# Recognising an exposed sheet on ribosomal protein uS8

An exposed beta sheet poses a mixed chemical problem: a binder must cover nonpolar side chains while accommodating the charged groups beside them. Here the sheet belongs to small ribosomal subunit protein uS8 from the Microgenomates group, and the binder is a helical protein of 63 residues. Every structure and outcome below is computed, and none is measured.

Target: MIHQASDLPIRLKNGYLAKKPMIVVAHSKGTVSILELLKENRYISEFEIVEENNKKAITVTLLYTDKKPAITNVKIISKPGRRIYNPVKKLQPVLGGMGMALISTPQGIVTDTKAREVGIGGEVLFYIW

Starting binder: QRDEEDARFIRRLLRRFARRLKTMSPREIYKIVLLAFYFGAEDGLSDEVIERYFERFIEEASQ

Backbone model:
Amino acid sequence: MIHQASDLPIRLKNGYLAKKPMIVVAHSKGTVSILELLKENRYISEFEIVEENNKKAITVTLLYTDKKPAITNVKIISKPGRRIYNPVKKLQPVLGGMGMALISTPQGIVTDTKAREVGIGGEVLFYIW
Amino acid sequence: QRDEEDARFIRRLLRRFARRLKTMSPREIYKIVLLAFYFGAEDGLSDEVIERYFERFIEEASQ
Repeated sequence: MIHQASDLPIRLKNGYLAKKPMIVVAHSKGTVSILELLKENRYISEFEIVEENNKKAITVTLLYTDKKPAITNVKIISKPGRRIYNPVKKLQPVLGGMGMALISTPQGIVTDTKAREVGIGGEVLFYIW
Repeated sequence: QRDEEDARFIRRLLRRFARRLKTMSPREIYKIVLLAFYFGAEDGLSDEVIERYFERFIEEASQ
């Protein structure tokens, strides 16, 4: 979770900057949870878990609309050795509400919108726009 | 330098397996290259290991 959560947004940003049709990332429960949220919010097109030799990887199909990448940039908030916990009241809208933050809570990984609706704070992993 | 070495190796793979790849879309081929490098790197970073994964994924995609 820890290092893999930091790797995913960077790999997505780099994949989009290079205009790649897809990338591959390491499998973890946390990575799958984040990818499900990204797909639901149309920051990626789809993902697929691939298993070979008792090892798993995830292929992620990147989403482009009118040649524009679905993710313009990312900002890593929580890093190994520095974790940022925010109560719900301190969650800031990303680009005036045009982006999204991924937050790790006791109830699982959620978006900043969901965290505000439920009234739960957590560790801010990264935000994207 | 490493990116150029990987690109040269990928071109050799594509050339060697061209007959089997010609019925596949560019996206399918791209996916197979990504997976072969990913799984090959975990088992040891040798061209032979990556090539074996590449051939295996070609066979799986042909089913």

The binder's second helix lies across target M22, V24, V50, A57 and T59, bordered by target E48 and K55. Its third helix meets target E52 and N53. Each mutant is made from, and compared with, the best binder so far, called the working design.

## 1. Positions 34 and 35

Changing L to E at position 34 and L to I at position 35 lowers computed binding. The leucines rested against target M22, I23, V50 and T59, whereas their replacements only graze the sheet, and neighbouring contacts also slip. A carboxylate and a differently branched side chain probably cover this largely nonpolar patch less well. The starting design stays.

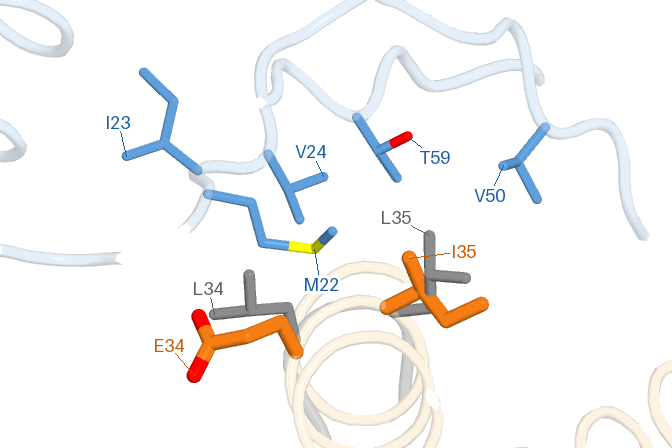
L to I at position 35 and L to E at position 34 (old side chains gray, new orange) beside target M22, V24 and V50 (blue). The close-ups each come from a single predicted structure, whose polar contacts are dashed; the text counts only contacts that most of the models share.

## 2. Positions 27, 34 and 39

With R to E at position 27, L to F at position 34 and F to I at position 39, the mutant ranks far lower and is dropped. No reliable binding arrangement emerges. Binder R27 and L34 had touched target M22, while binder F39 spanned target V50, E52 and K55 through A57. Losing that broad ring may matter, but its effect is not isolated.

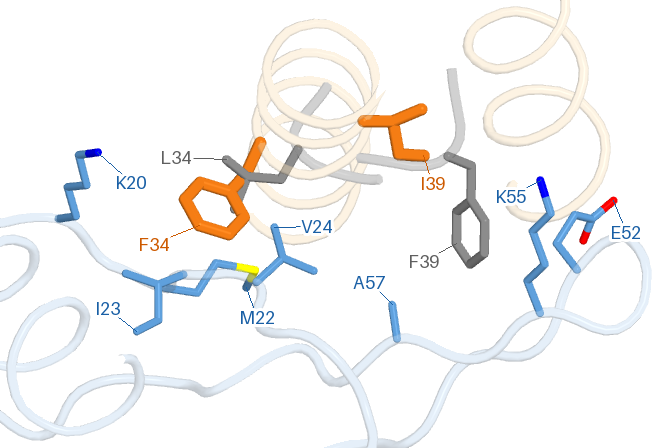
F to I at position 39 and L to F at position 34, overlaid on the earlier pose near target M22, E52 and K55.

## 3. Positions 57 and 60

The mutant with F to L at position 57 and E to K at position 60 is predicted to bind better, and becomes the working design. Binder E60 sat near the like charge of target E52. Lysine instead forms a salt bridge with it and a hydrogen bond to the backbone of target E51. Binder L57 only brushes target E52, where phenylalanine had packed, so the charge reversal seems the likelier contributor.

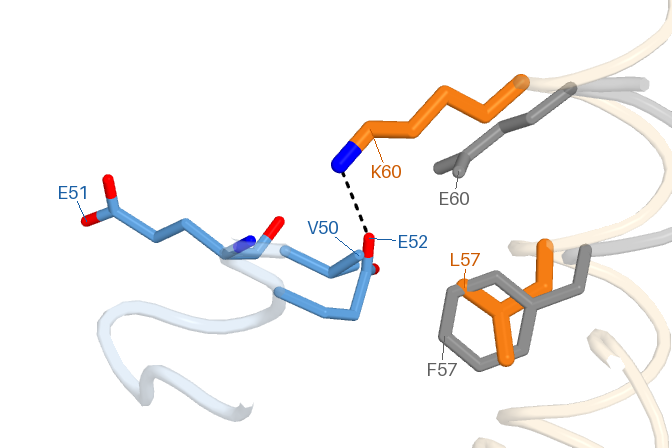
E to K at position 60 and F to L at position 57, with target V50, E51 and E52.

## 4. Positions 1 and 31

After Q to N at position 1 and K to Q at position 31, computed binding falls sharply, and the pair is set aside. Binder K31 lay against target M22 and T59 and paired with target E48, while binder Q1 had no steady contact. The mutant cannot be placed with confidence, leaving the cause unclear.

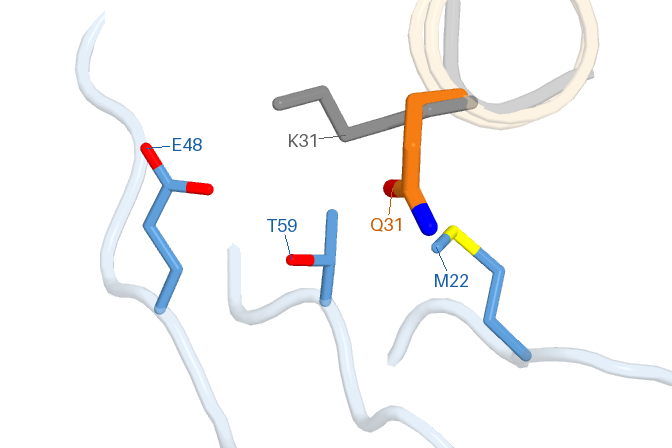
K to Q at position 31, overlaid on the earlier pose near target M22, E48 and T59.

## 5. Positions 31, 38, 39 and 42

Combining K to V at position 31, Y to T at position 38, F to V at position 39 and E to W at position 42 gives a mutant that ranks far lower. It yields no dependable complex and is discarded. The binder's two rings had covered target V24, V50, A57 and their neighbours, which short branched side chains probably cannot do, though the other mutations may share the blame.

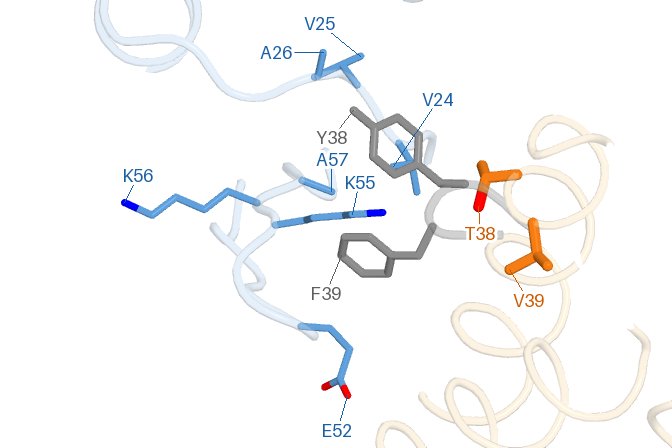
Y to T at position 38 and F to V at position 39, overlaid on the earlier pose near target V24, K55 and A57.

## 6. Positions 27, 42 and 58

With R to L at position 27, E to L at position 42 and I to V at position 58, computed binding goes up, and all are kept. Binder L27 adds target P21 to the M22 contact that arginine made, plausibly a good match of nonpolar surfaces. Binder L42 leans on target K55 as glutamate did, and position 58 still makes no steady contact.

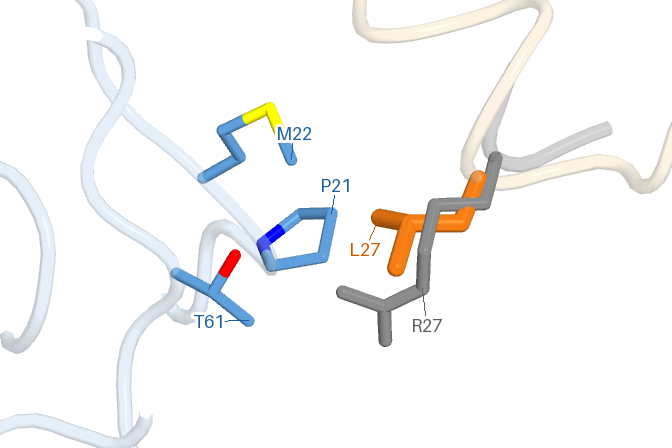
R to L at position 27, with target P21, M22 and T61.

## 7. Positions 38 and 57

The mutant carrying Y to V at position 38 and L to H at position 57 is predicted to bind far worse, and is dropped. Its placement is uncertain. Binder Y38 had covered target V24 and A57, whereas binder L57 scarcely reached target E52, making the lost ring the stronger suspect.

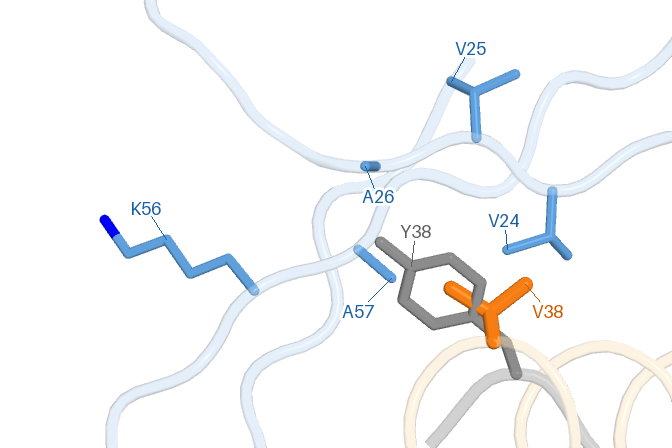
Y to V at position 38, with target V24, A26 and A57.

## 8. Positions 30 and 35

Y to F at position 30 with L to H at position 35 sends computed binding far down, and neither is kept. No convincing complex forms. Binder Y30 had lain against target P21 and M22, and binder L35 against target V24, V50 and T59. Phenylalanine preserves the first ring, so polar histidine among the valines seems the greater disturbance.

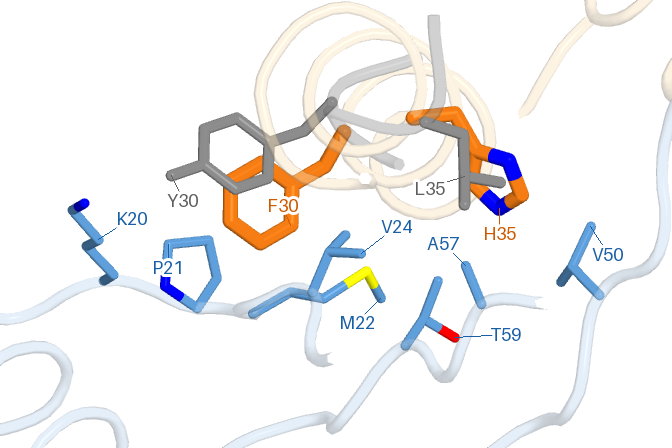
L to H at position 35 and Y to F at position 30, overlaid on the earlier pose near target P21, V24 and V50.

## 9. Positions 27 and 35

With L to K at position 27 and L to A at position 35, the mutant ranks far lower and is rejected. Its binding mode is unresolved. Lysine brings charge to a position facing target P21 and M22, and alanine is probably too short to cover target V24, V50 and T59.

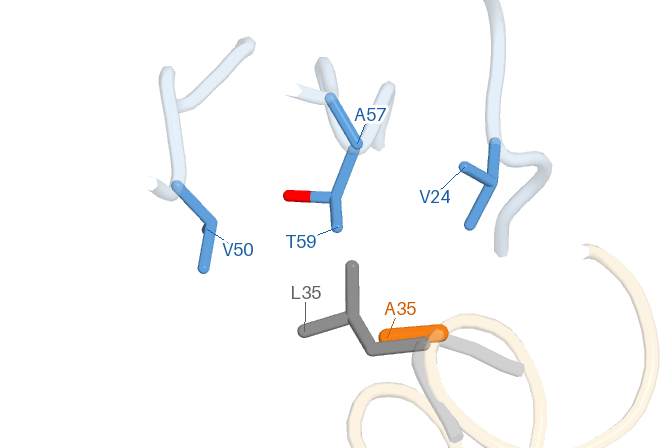
L to A at position 35, overlaid on the earlier pose near target V24, V50 and T59.

## 10. Positions 30 and 38

Changing Y to M at position 30 and Y to V at position 38 greatly lowers computed binding, so the working design stands. Binder M30 retains target P21 and M22, but binder V38 holds only target V24 and loses A57. Binder L34 also leaves target I23, and binder K60 loses its backbone hydrogen bond. Valine's shorter reach may unsettle the wider interface.

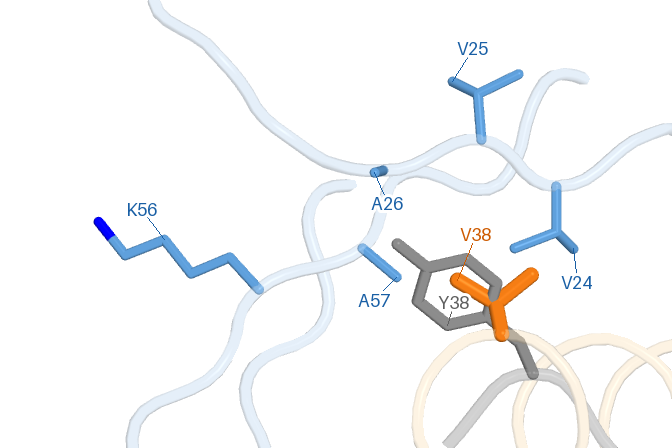
Y to V at position 38, beside target V24, K56 and A57.

## 11. Positions 27, 34, 35 and 42

A mutant with L to I at position 27, L to Q at position 34, L to F at position 35 and L to I at position 42 is predicted to bind far worse. It has no trustworthy placement and is dropped. The leucines had covered target P21 through V24, V50, K55 and T59. Polarity at binder position 34 or bulk at 35 could spoil that fit.

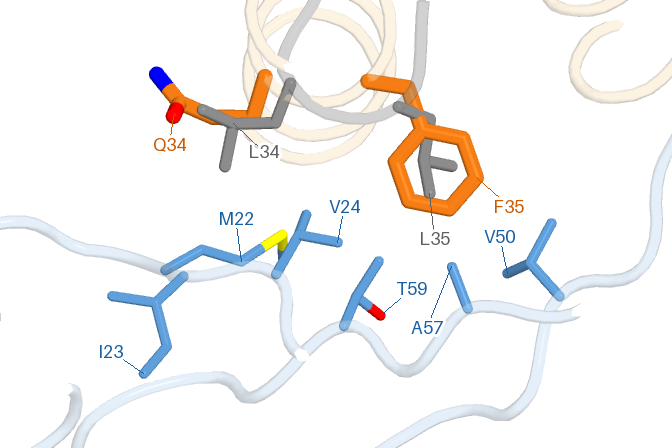
L to F at position 35 and L to Q at position 34, overlaid on the earlier pose near target M22, V24 and V50.

## 12. Positions 30, 35, 38 and 56

Together, Y to M at position 30, L to I at position 35, Y to D at position 38 and R to L at position 56 rank far lower, and none is kept. The complex is poorly defined. Aspartate would put charge against target V24 and A57, and leucine cannot reproduce binder R56's salt bridge to target E52. Either could contribute.

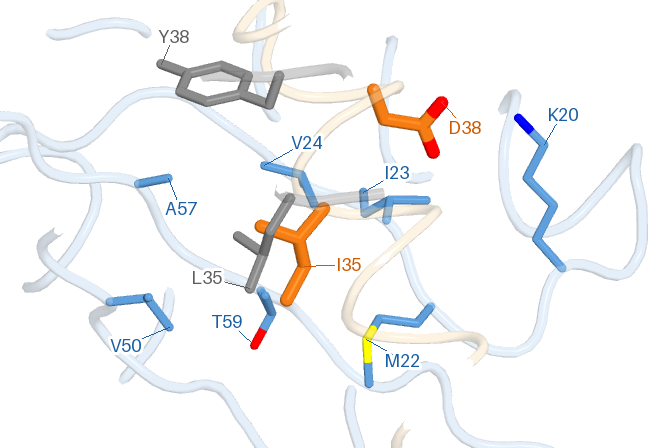
L to I at position 35 and Y to D at position 38, overlaid on the earlier pose near target V24, V50 and A57.

## 13. Positions 35, 38 and 53

After L to N at position 35, Y to L at position 38 and Y to H at position 53, computed binding drops steeply. The mutant docks unreliably and is discarded. The changes probably thin the cover over target V24, V50 and A57, and may break the hydrogen bond that binder Y53 made to target N53.

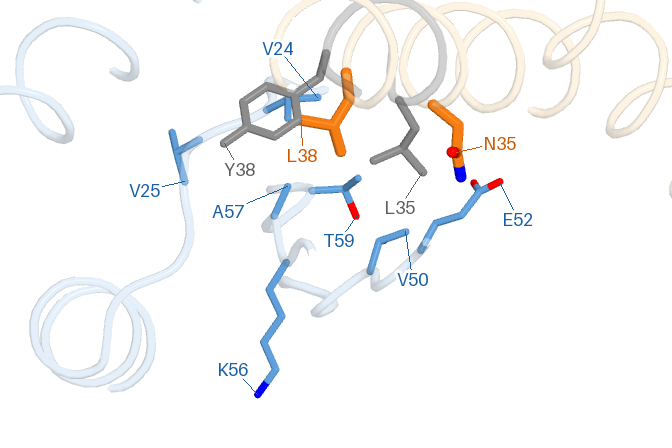
Y to L at position 38 and L to N at position 35, with target V24, V50 and A57.

## 14. Positions 10 and 45

With I to T at position 10 and L to G at position 45, the mutant ranks higher and becomes the working design. These positions, in the first helix and a loop, make no lasting target contact before or after, and binder L34 and L35 lose touch with target V24. The contacts do not explain the gain.

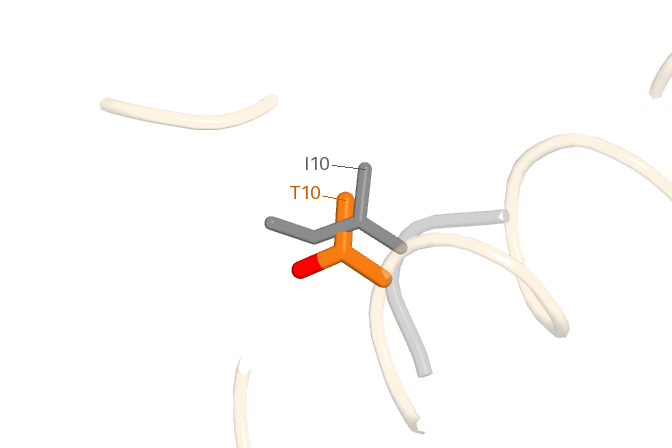
I to T at position 10, with no target residue near enough to draw.

## 15. Positions 31 and 49

K to Q at position 31 with V to A at position 49 leaves computed binding essentially unchanged, and the working design stays. Binder Q31 keeps lysine's packing against target M22 and T59, trading the salt bridge for hydrogen bonds to target E48 and T59. Binder position 49 remains off the interface. A positive charge at 31 therefore appears dispensable here.

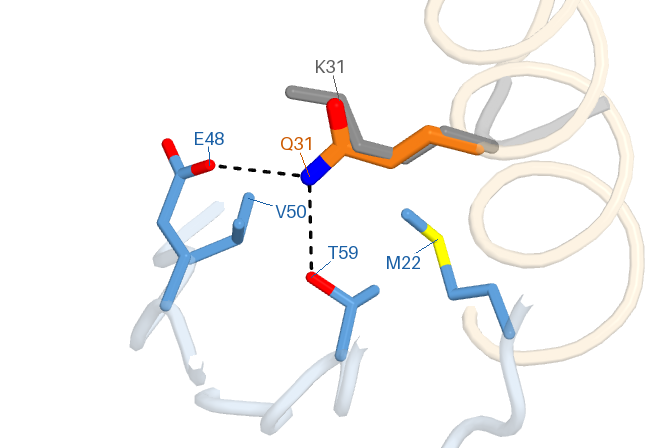
K to Q at position 31, with target M22, E48 and T59.

## 16. Positions 28, 31, 50 and 62

The mutant with E to K at position 28, K to Q at position 31, I to T at position 50 and S to L at position 62 is predicted to bind better, and is adopted. Binder Q31 again replaces the salt bridge with hydrogen bonds to target E48 and T59, while the other positions have no steady contact. This glutamine has now accompanied a large loss, no change and a gain, so it cannot be credited alone.

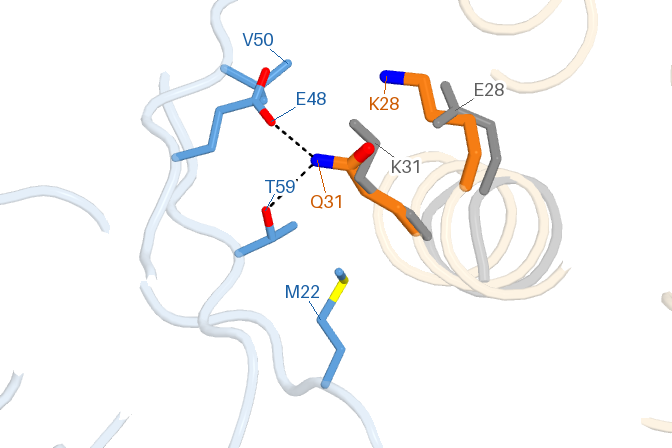
K to Q at position 31 and E to K at position 28, with target M22, E48 and T59.

## What the site asks of a binder

Mutant 16, which also carries the mutations of mutants 3, 6 and 14, is the best design. It ranks far higher than the start, and its interface is predicted with confidence.

Final binder: QRDEEDARFTRRLLRRFARRLKTMSPLKIYQIVLLAFYFGALDGGSDEVTERYFERLVEKALQ

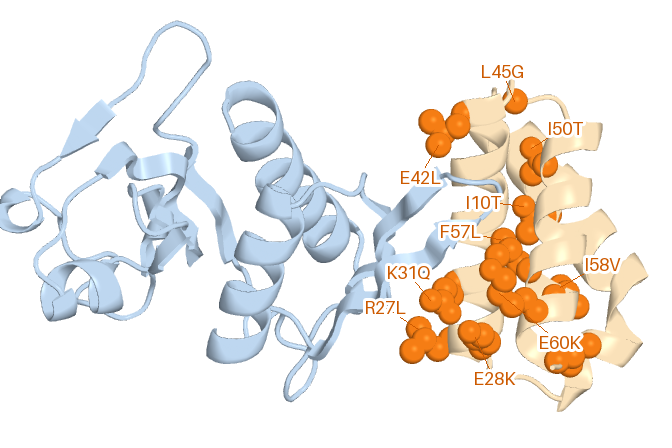
The final complex, with the target pale blue, the binder pale orange and side chains that differ from the start as orange spheres.

The predictions favor a nonpolar face on the binder's second helix: L34 and L35 over target M22, I23, V50 and T59, and aromatic Y38 and F39 over target V24, A57 and their neighbours. Every mutant altering these positions ranks lower. Although the mutations always came in groups, this argues against shorter, beta-branched or polar replacements, and against rings in place of these leucines.

Around that centre, the predictions favor binder L27 and Y30 against target P21 and M22, and accept K or Q at position 31 beside target E48. Binder L42 and D43 meet target K55, and binder Y53 hydrogen bonds to target N53. Near target E52, the favored side chains are positive, as in binder R56 and K60, and a facing carboxylate is best avoided.